Biochemist: Which surface of this Pseudonocardia SH3 domain-containing protein does the nanobody cover? These are the sequences.

Target: MSADPQAAPPTAPATAPPRTVPVAAGTNLRRGVSVLGPNNIIGAPLPAGSYTALGQCAGGSVTEGNAVNFWWVKISSTHGDGWVSAVRVLEGGNNQPIAGVAELPTVQA

Starting nanobody: QLQLVESGGGLVQAGGSMRLSCAASRNIDTDIMGWHRQAPGKQRELVAKIVFEHISYADSVKGRFTISRDNTKNTVYLQMNSLKVEDTAVYYCAAAQLPNDWGYWGQGTQVTVSS

Structural biologist: It covers a patch of strands, loops and a short helix. The binder's CDR2 lies against target R19 to P22 and A48 to S50, while CDR3 reaches target E64, N66 and the stretch from V87 to G92. Between them sits target L90, touched by all three CDRs. The structures and binding effects we discuss are all computed, not measured. Each mutant is compared with the template, meaning the best design so far.

Biochemist: What does D101H do in the binder's CDR3?

Structural biologist: It is predicted to be strongly deleterious. D101 rests against target N66 and hydrogen-bonds to it, whereas the histidine mutant cannot be placed reliably on the target. Losing that bond may matter in this template, but there are no trustworthy new contacts to check the idea against.

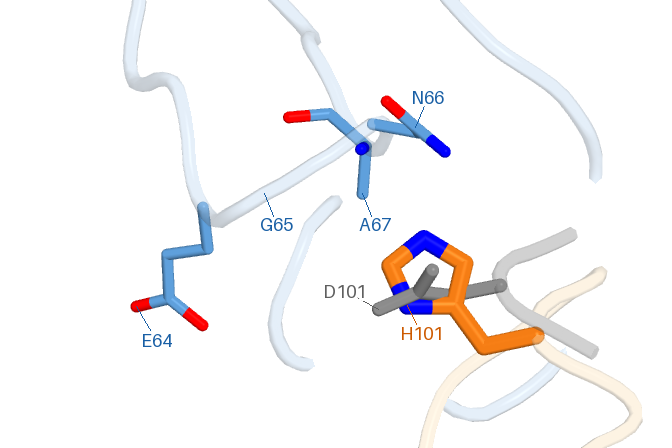
D101H, with the old side chain in gray, the new one in orange, and target E64, G65, N66 and A67 in blue. These views use one predicted model apiece and draw its polar contacts as dashes; the text goes by what most predictions agree on, which may be fewer bonds.

Biochemist: And G103N, further along that loop?

Structural biologist: The mutation is predicted to be neutral. Neither glycine nor asparagine makes a lasting contact with the target, so the added amide seems to have nothing to work with. The template keeps G103.

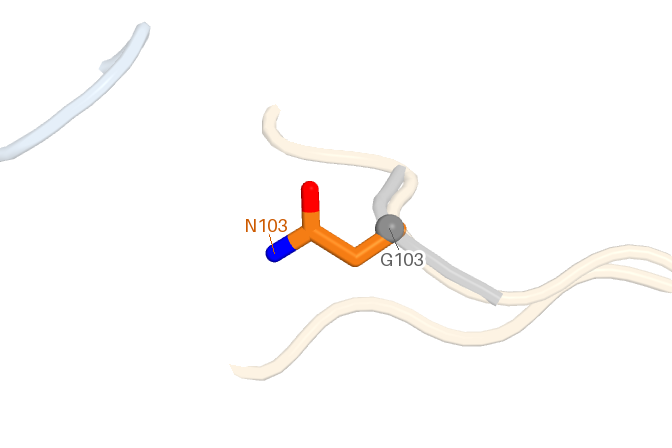
G103N, with no target residue near enough to be drawn.

Biochemist: How does N100I fare?

Structural biologist: It is predicted to diminish binding. Binder N100 hydrogen-bonds to the backbone of target G92, which an isoleucine side chain cannot do, and the mutant's binding mode is uncertain. Exposed loop backbone may be better served by a polar neighbor.

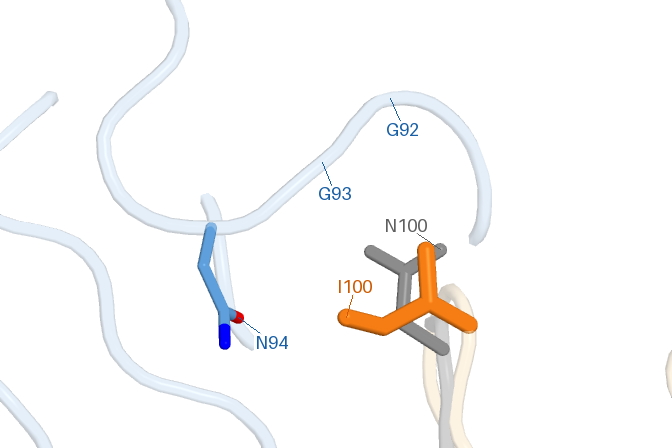
N100I beside target G92, G93 and N94.

Biochemist: What about V51L, in CDR2?

Structural biologist: This mutant is expected to be a much weaker binder. V51 nestles against target P22 and L90, and with leucine no dependable arrangement emerges. Both side chains are hydrophobic, so I suspect shape: leucine is longer and branches further out, which a snug site may not allow.

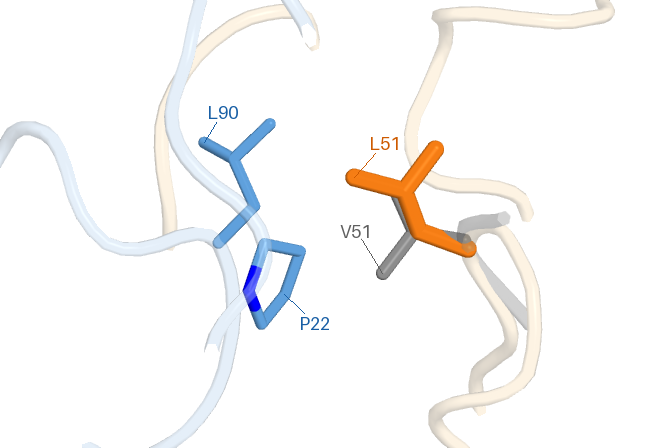
V51L with target P22 and L90.

Biochemist: What happens with P99I, in CDR3?

Structural biologist: Predicted binding is essentially unchanged. Proline touches target V87, V89 and L90, whereas isoleucine leans on target E91, and binder N100 loses its bond to the target G92 backbone. The proline ring appears replaceable, but this exchange brings no gain and is not kept.

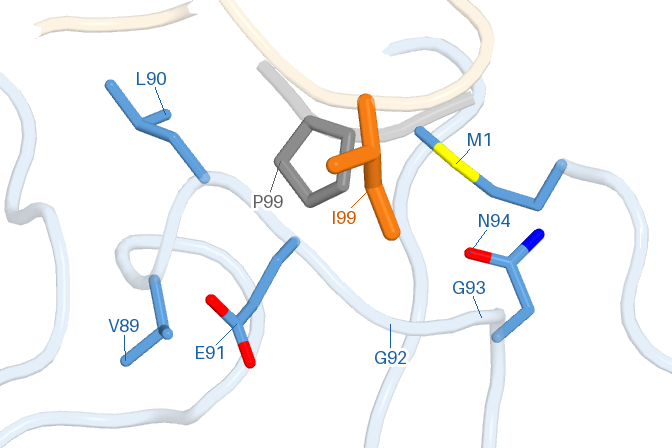
P99I near the target stretch from V89 to N94.

Biochemist: And I32Y, in CDR1?

Structural biologist: It is predicted to destabilize the complex severely. I32 lies against target L90, and the tyrosine mutant has no well-defined position on the target. A large ring with a polar tip is probably too much for this aliphatic contact.

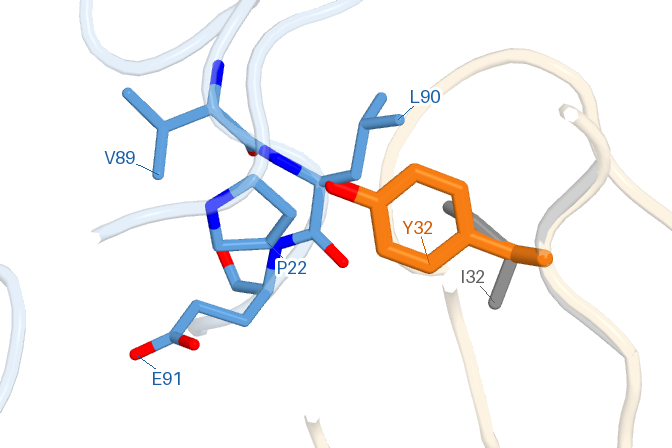
I32Y laid onto the template's pose, with target P22, V89, L90 and E91.

Biochemist: What does I32L do at the same position?

Structural biologist: It is predicted to boost binding, and becomes the template. Leucine only grazes target L90, and the surrounding contacts shift. Binder H54 gains a hydrogen bond to target T20, binder L98 meets target R88, and binder N100 trades its bond to target G92 for one to N94. Binder F52 loses touch with target L90. The benefit may come from the whole interface settling differently.

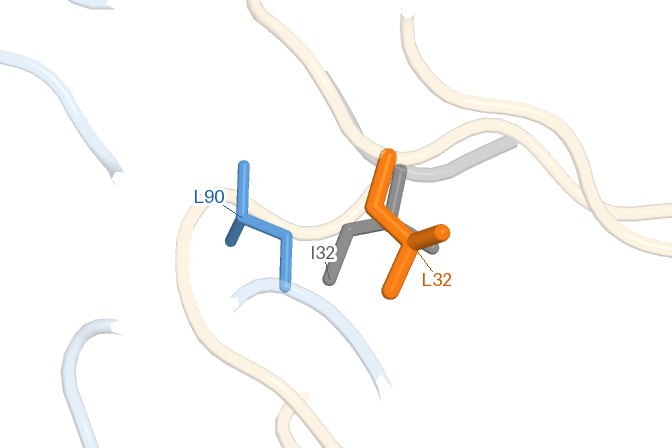
I32L next to target L90.

Biochemist: With L32 in place, what does G103N give?

Structural biologist: Again it is predicted to be neutral, and glycine stays. Neither residue engages the target steadily. Binder N100 switches its bond from target N94 back to G92, and binder L98 leaves target R88, so those contacts seem able to rearrange at little cost.

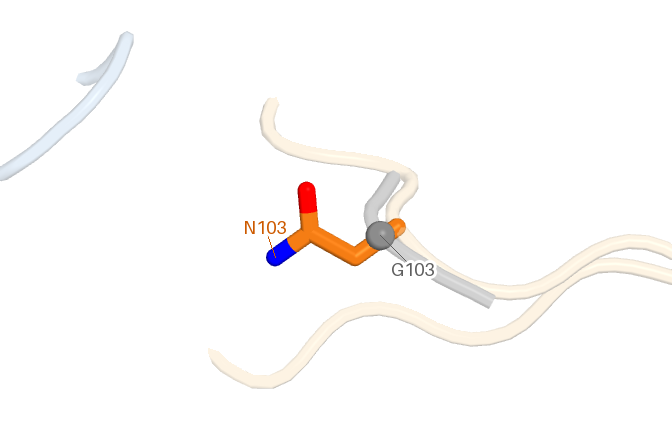
G103N, with no target residue within drawing range.

Biochemist: How about L98D, in CDR3?

Structural biologist: That is predicted to diminish binding sharply. L98 lies against target E64 and R88, while the aspartate mutant cannot be positioned with confidence. Charged residues also have hydrocarbon stems that a leucine can cover. Aspartate would cover them poorly and may be repelled by E64.

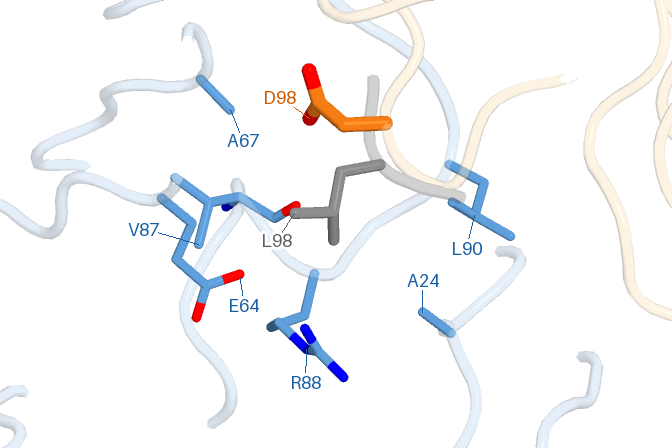
L98D among target A24, E64, A67, V87, R88 and L90.

Biochemist: What comes of P99M?

Structural biologist: It is predicted to be beneficial, and joins L32 in the template. Where proline touches target V87, V89 and L90, methionine reaches target A67, V87, G92, G93 and N94, and its backbone hydrogen-bonds to that of V87. Its flexible side chain and the backbone NH that proline lacks may work together, since isoleucine also has that NH and brings no gain. Meanwhile binder L32 closes on target L90, binder N100 returns from target N94 to G92, and binder H54 loses its bond to target T20.

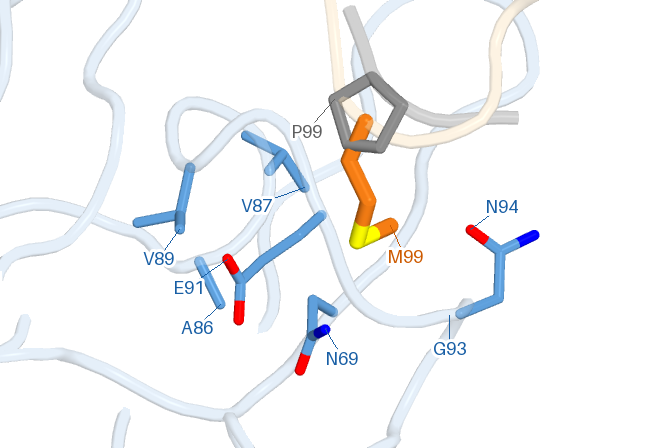
P99M with target N69, A86, V87, V89, E91, G93 and N94.

Biochemist: And M99K?

Structural biologist: The lysine mutant is expected to be a far weaker binder. It hydrogen-bonds to the backbone of target A86 and E91 and touches V89, G92 and G93, but gives up A67, V87 and N94. Binder L32 also slips off target L90. The new bonds probably fail to repay the cost of taking a charge out of water.

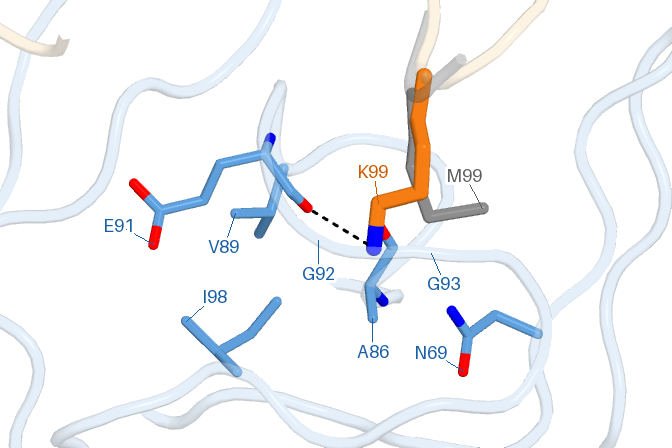
M99K with target residues including A86, V89, E91, G92 and G93.

Biochemist: Back in CDR2, what does H54L do?

Structural biologist: It is predicted to be highly deleterious. Histidine lies along target T20, V21 and P22 and hydrogen-bonds to S50, while leucine retains only V21 and P22. The site seems to suit a side chain that can both cover the strand and engage a hydroxyl.

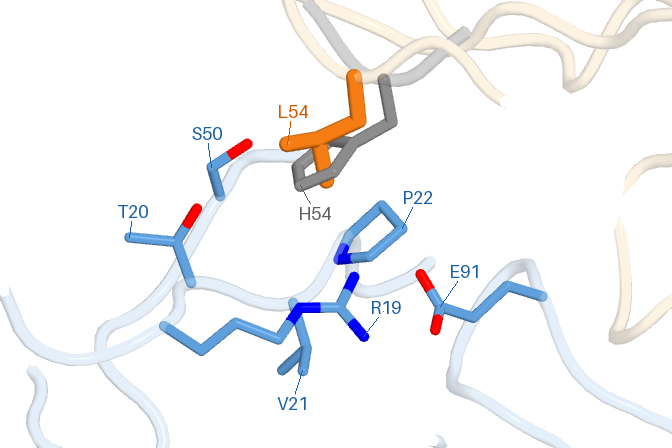
H54L beside target R19 to P22, S50 and E91.

Biochemist: And F52I, nearby?

Structural biologist: That is predicted to destabilize the complex. Phenylalanine spans target P22, A48 and G49, but isoleucine reaches only G49. A flat ring presumably covers these small residues better than a short, branched chain.

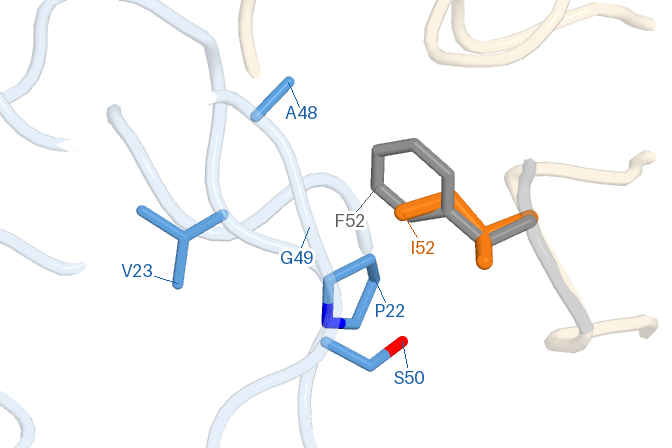
F52I with target P22, V23, A48, G49 and S50.

Biochemist: What about F52Y?

Structural biologist: This mutant is expected to be a stronger binder, so the template now carries L32, Y52 and M99. Tyrosine preserves the ring contacts with target P22, A48 and G49 and adds hydrogen bonds to the backbone of V23 and G49. The new hydroxyl is the likely reason. It apparently outweighs losses in CDR3, where binder N100 releases target G92 and binder D101 sits less closely against target N66, though still bonded to it.

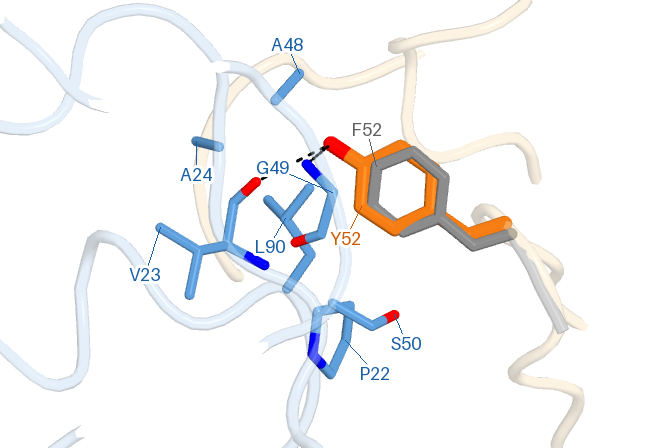
F52Y with target P22 to A24, A48 to S50, and L90.

Biochemist: How does Y52L compare with that template?

Structural biologist: It is predicted to diminish binding. Leucine still touches target P22 and G49, but loses A48 and the backbone hydrogen bonds. Binder D101 regains its close contact with target N66, evidently without making up the difference. As with isoleucine, an aliphatic chain seems a poor substitute for the ring.

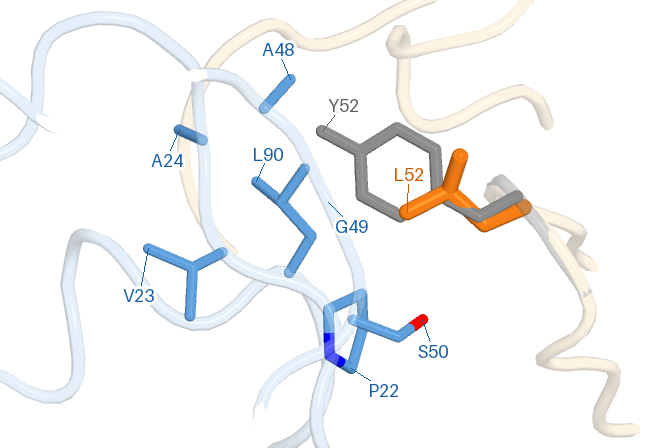
Y52L with target P22 to A24, A48 to S50, and L90.

Biochemist: What is the effect of D101N?

Structural biologist: It is predicted to be neutral, and is not carried forward. The hydrogen bond to target N66 goes, and asparagine merely brushes N66, A67 and N94. Binder Y52 picks up target L90 and binder L98 picks up target A67 and V87, while binder H54 and M99 lose target V21 and G92, respectively. These shifts may cancel, and the negative charge looks dispensable here.

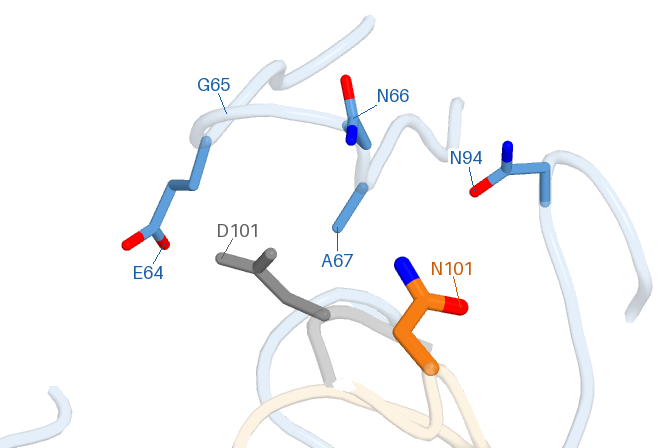
D101N near target E64 to A67 and N94.

Biochemist: And D101H on the present template?

Structural biologist: Predicted binding stays about level, so D101 remains. Histidine replaces the bond to target N66 with one to N94, and rests against N66 and A67. Other contacts shift as with asparagine, and binder L98 also loses target R88. The same mutation is predicted to be very harmful in the starting design. Perhaps the retained mutations together make the interface less reliant on this position, though none can be singled out.

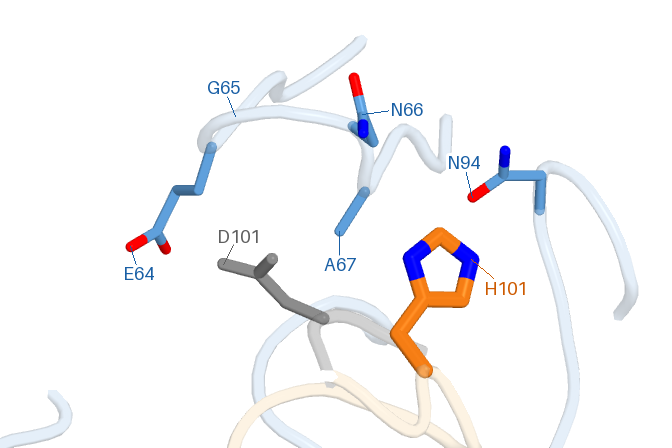
D101H near target E64 to A67 and N94.

Biochemist: What does M99D do?

Structural biologist: It is predicted to destabilize the complex greatly. Methionine fits against target A67, V87 and G92 to N94, whereas the aspartate mutant yields no reliable placement. Taken with lysine, this suggests that the site tolerates neither sign of charge.

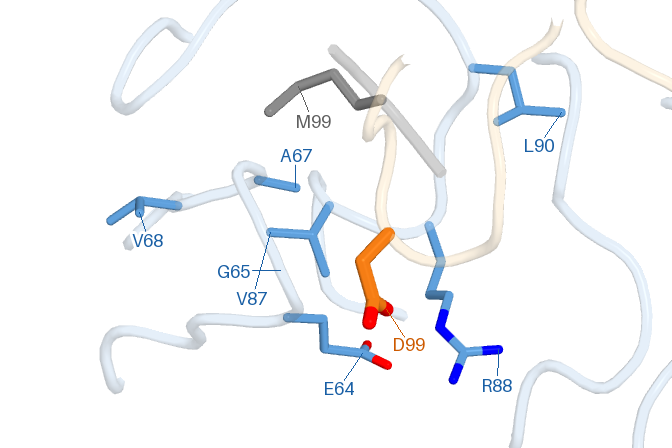
M99D laid onto the template's pose, with target residues including E64, A67, V87, R88 and L90.

Biochemist: And E53L, in CDR2?

Structural biologist: The mutation is predicted to be strongly deleterious. Glutamate hydrogen-bonds to target T20 and S50, while leucine finds no stable partner. Binder N100 regains its bond to target G92 and binder D101 moves against target N66, but that apparently cannot replace a good acceptor beside hydroxyl-bearing residues.

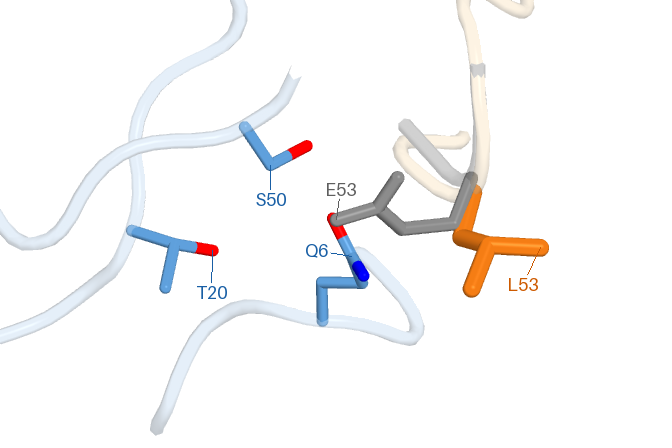
E53L with target Q6, T20 and S50.

Biochemist: Which design comes out best overall?

Structural biologist: The one carrying I32L/F52Y/P99M. It is expected to be a much stronger binder than the starting nanobody, and its interface is predicted with confidence.

Its sequence is: QLQLVESGGGLVQAGGSMRLSCAASRNIDTDLMGWHRQAPGKQRELVAKIVYEHISYADSVKGRFTISRDNTKNTVYLQMNSLKVEDTAVYYCAAAQLMNDWGYWGQGTQVTVSS

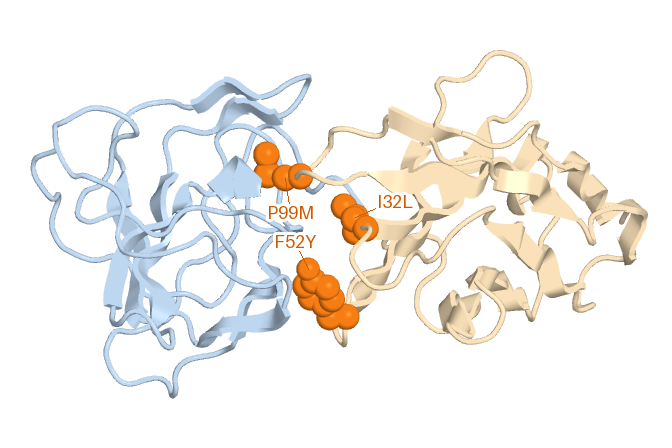
The whole final complex, with the target in pale blue, the binder in pale orange and the I32L/F52Y/P99M side chains as orange spheres.

Biochemist: So what does this target want from a binder?

Structural biologist: The predictions favor a closely fitted hydrophobic center with hydrogen bonds around it. On the binder, that means leucine at 32 against target L90 and a compact valine at 51 against target P22 and L90. Binder position 52 does best with tyrosine, whose ring covers target P22, A48 and G49 and whose hydroxyl can reach backbone. Binder E53 and H54 supply polar partners for the region of target T20 and S50.

In CDR3, they favor uncharged, hydrophobic side chains at 98 and 99: leucine against target E64 and R88, and a flexible methionine reaching target A67, V87 and the G92 to N94 loop. Binder position 100 prefers asparagine to isoleucine in the starting design, 101 accepts asparagine or histidine in the improved template, and 103 is indifferent between glycine and asparagine.

They argue against tyrosine's bulk at binder position 32, a longer chain at 51, aliphatic replacements at 52, leucine at 53 or 54, aspartate at 98 and either charge at 99.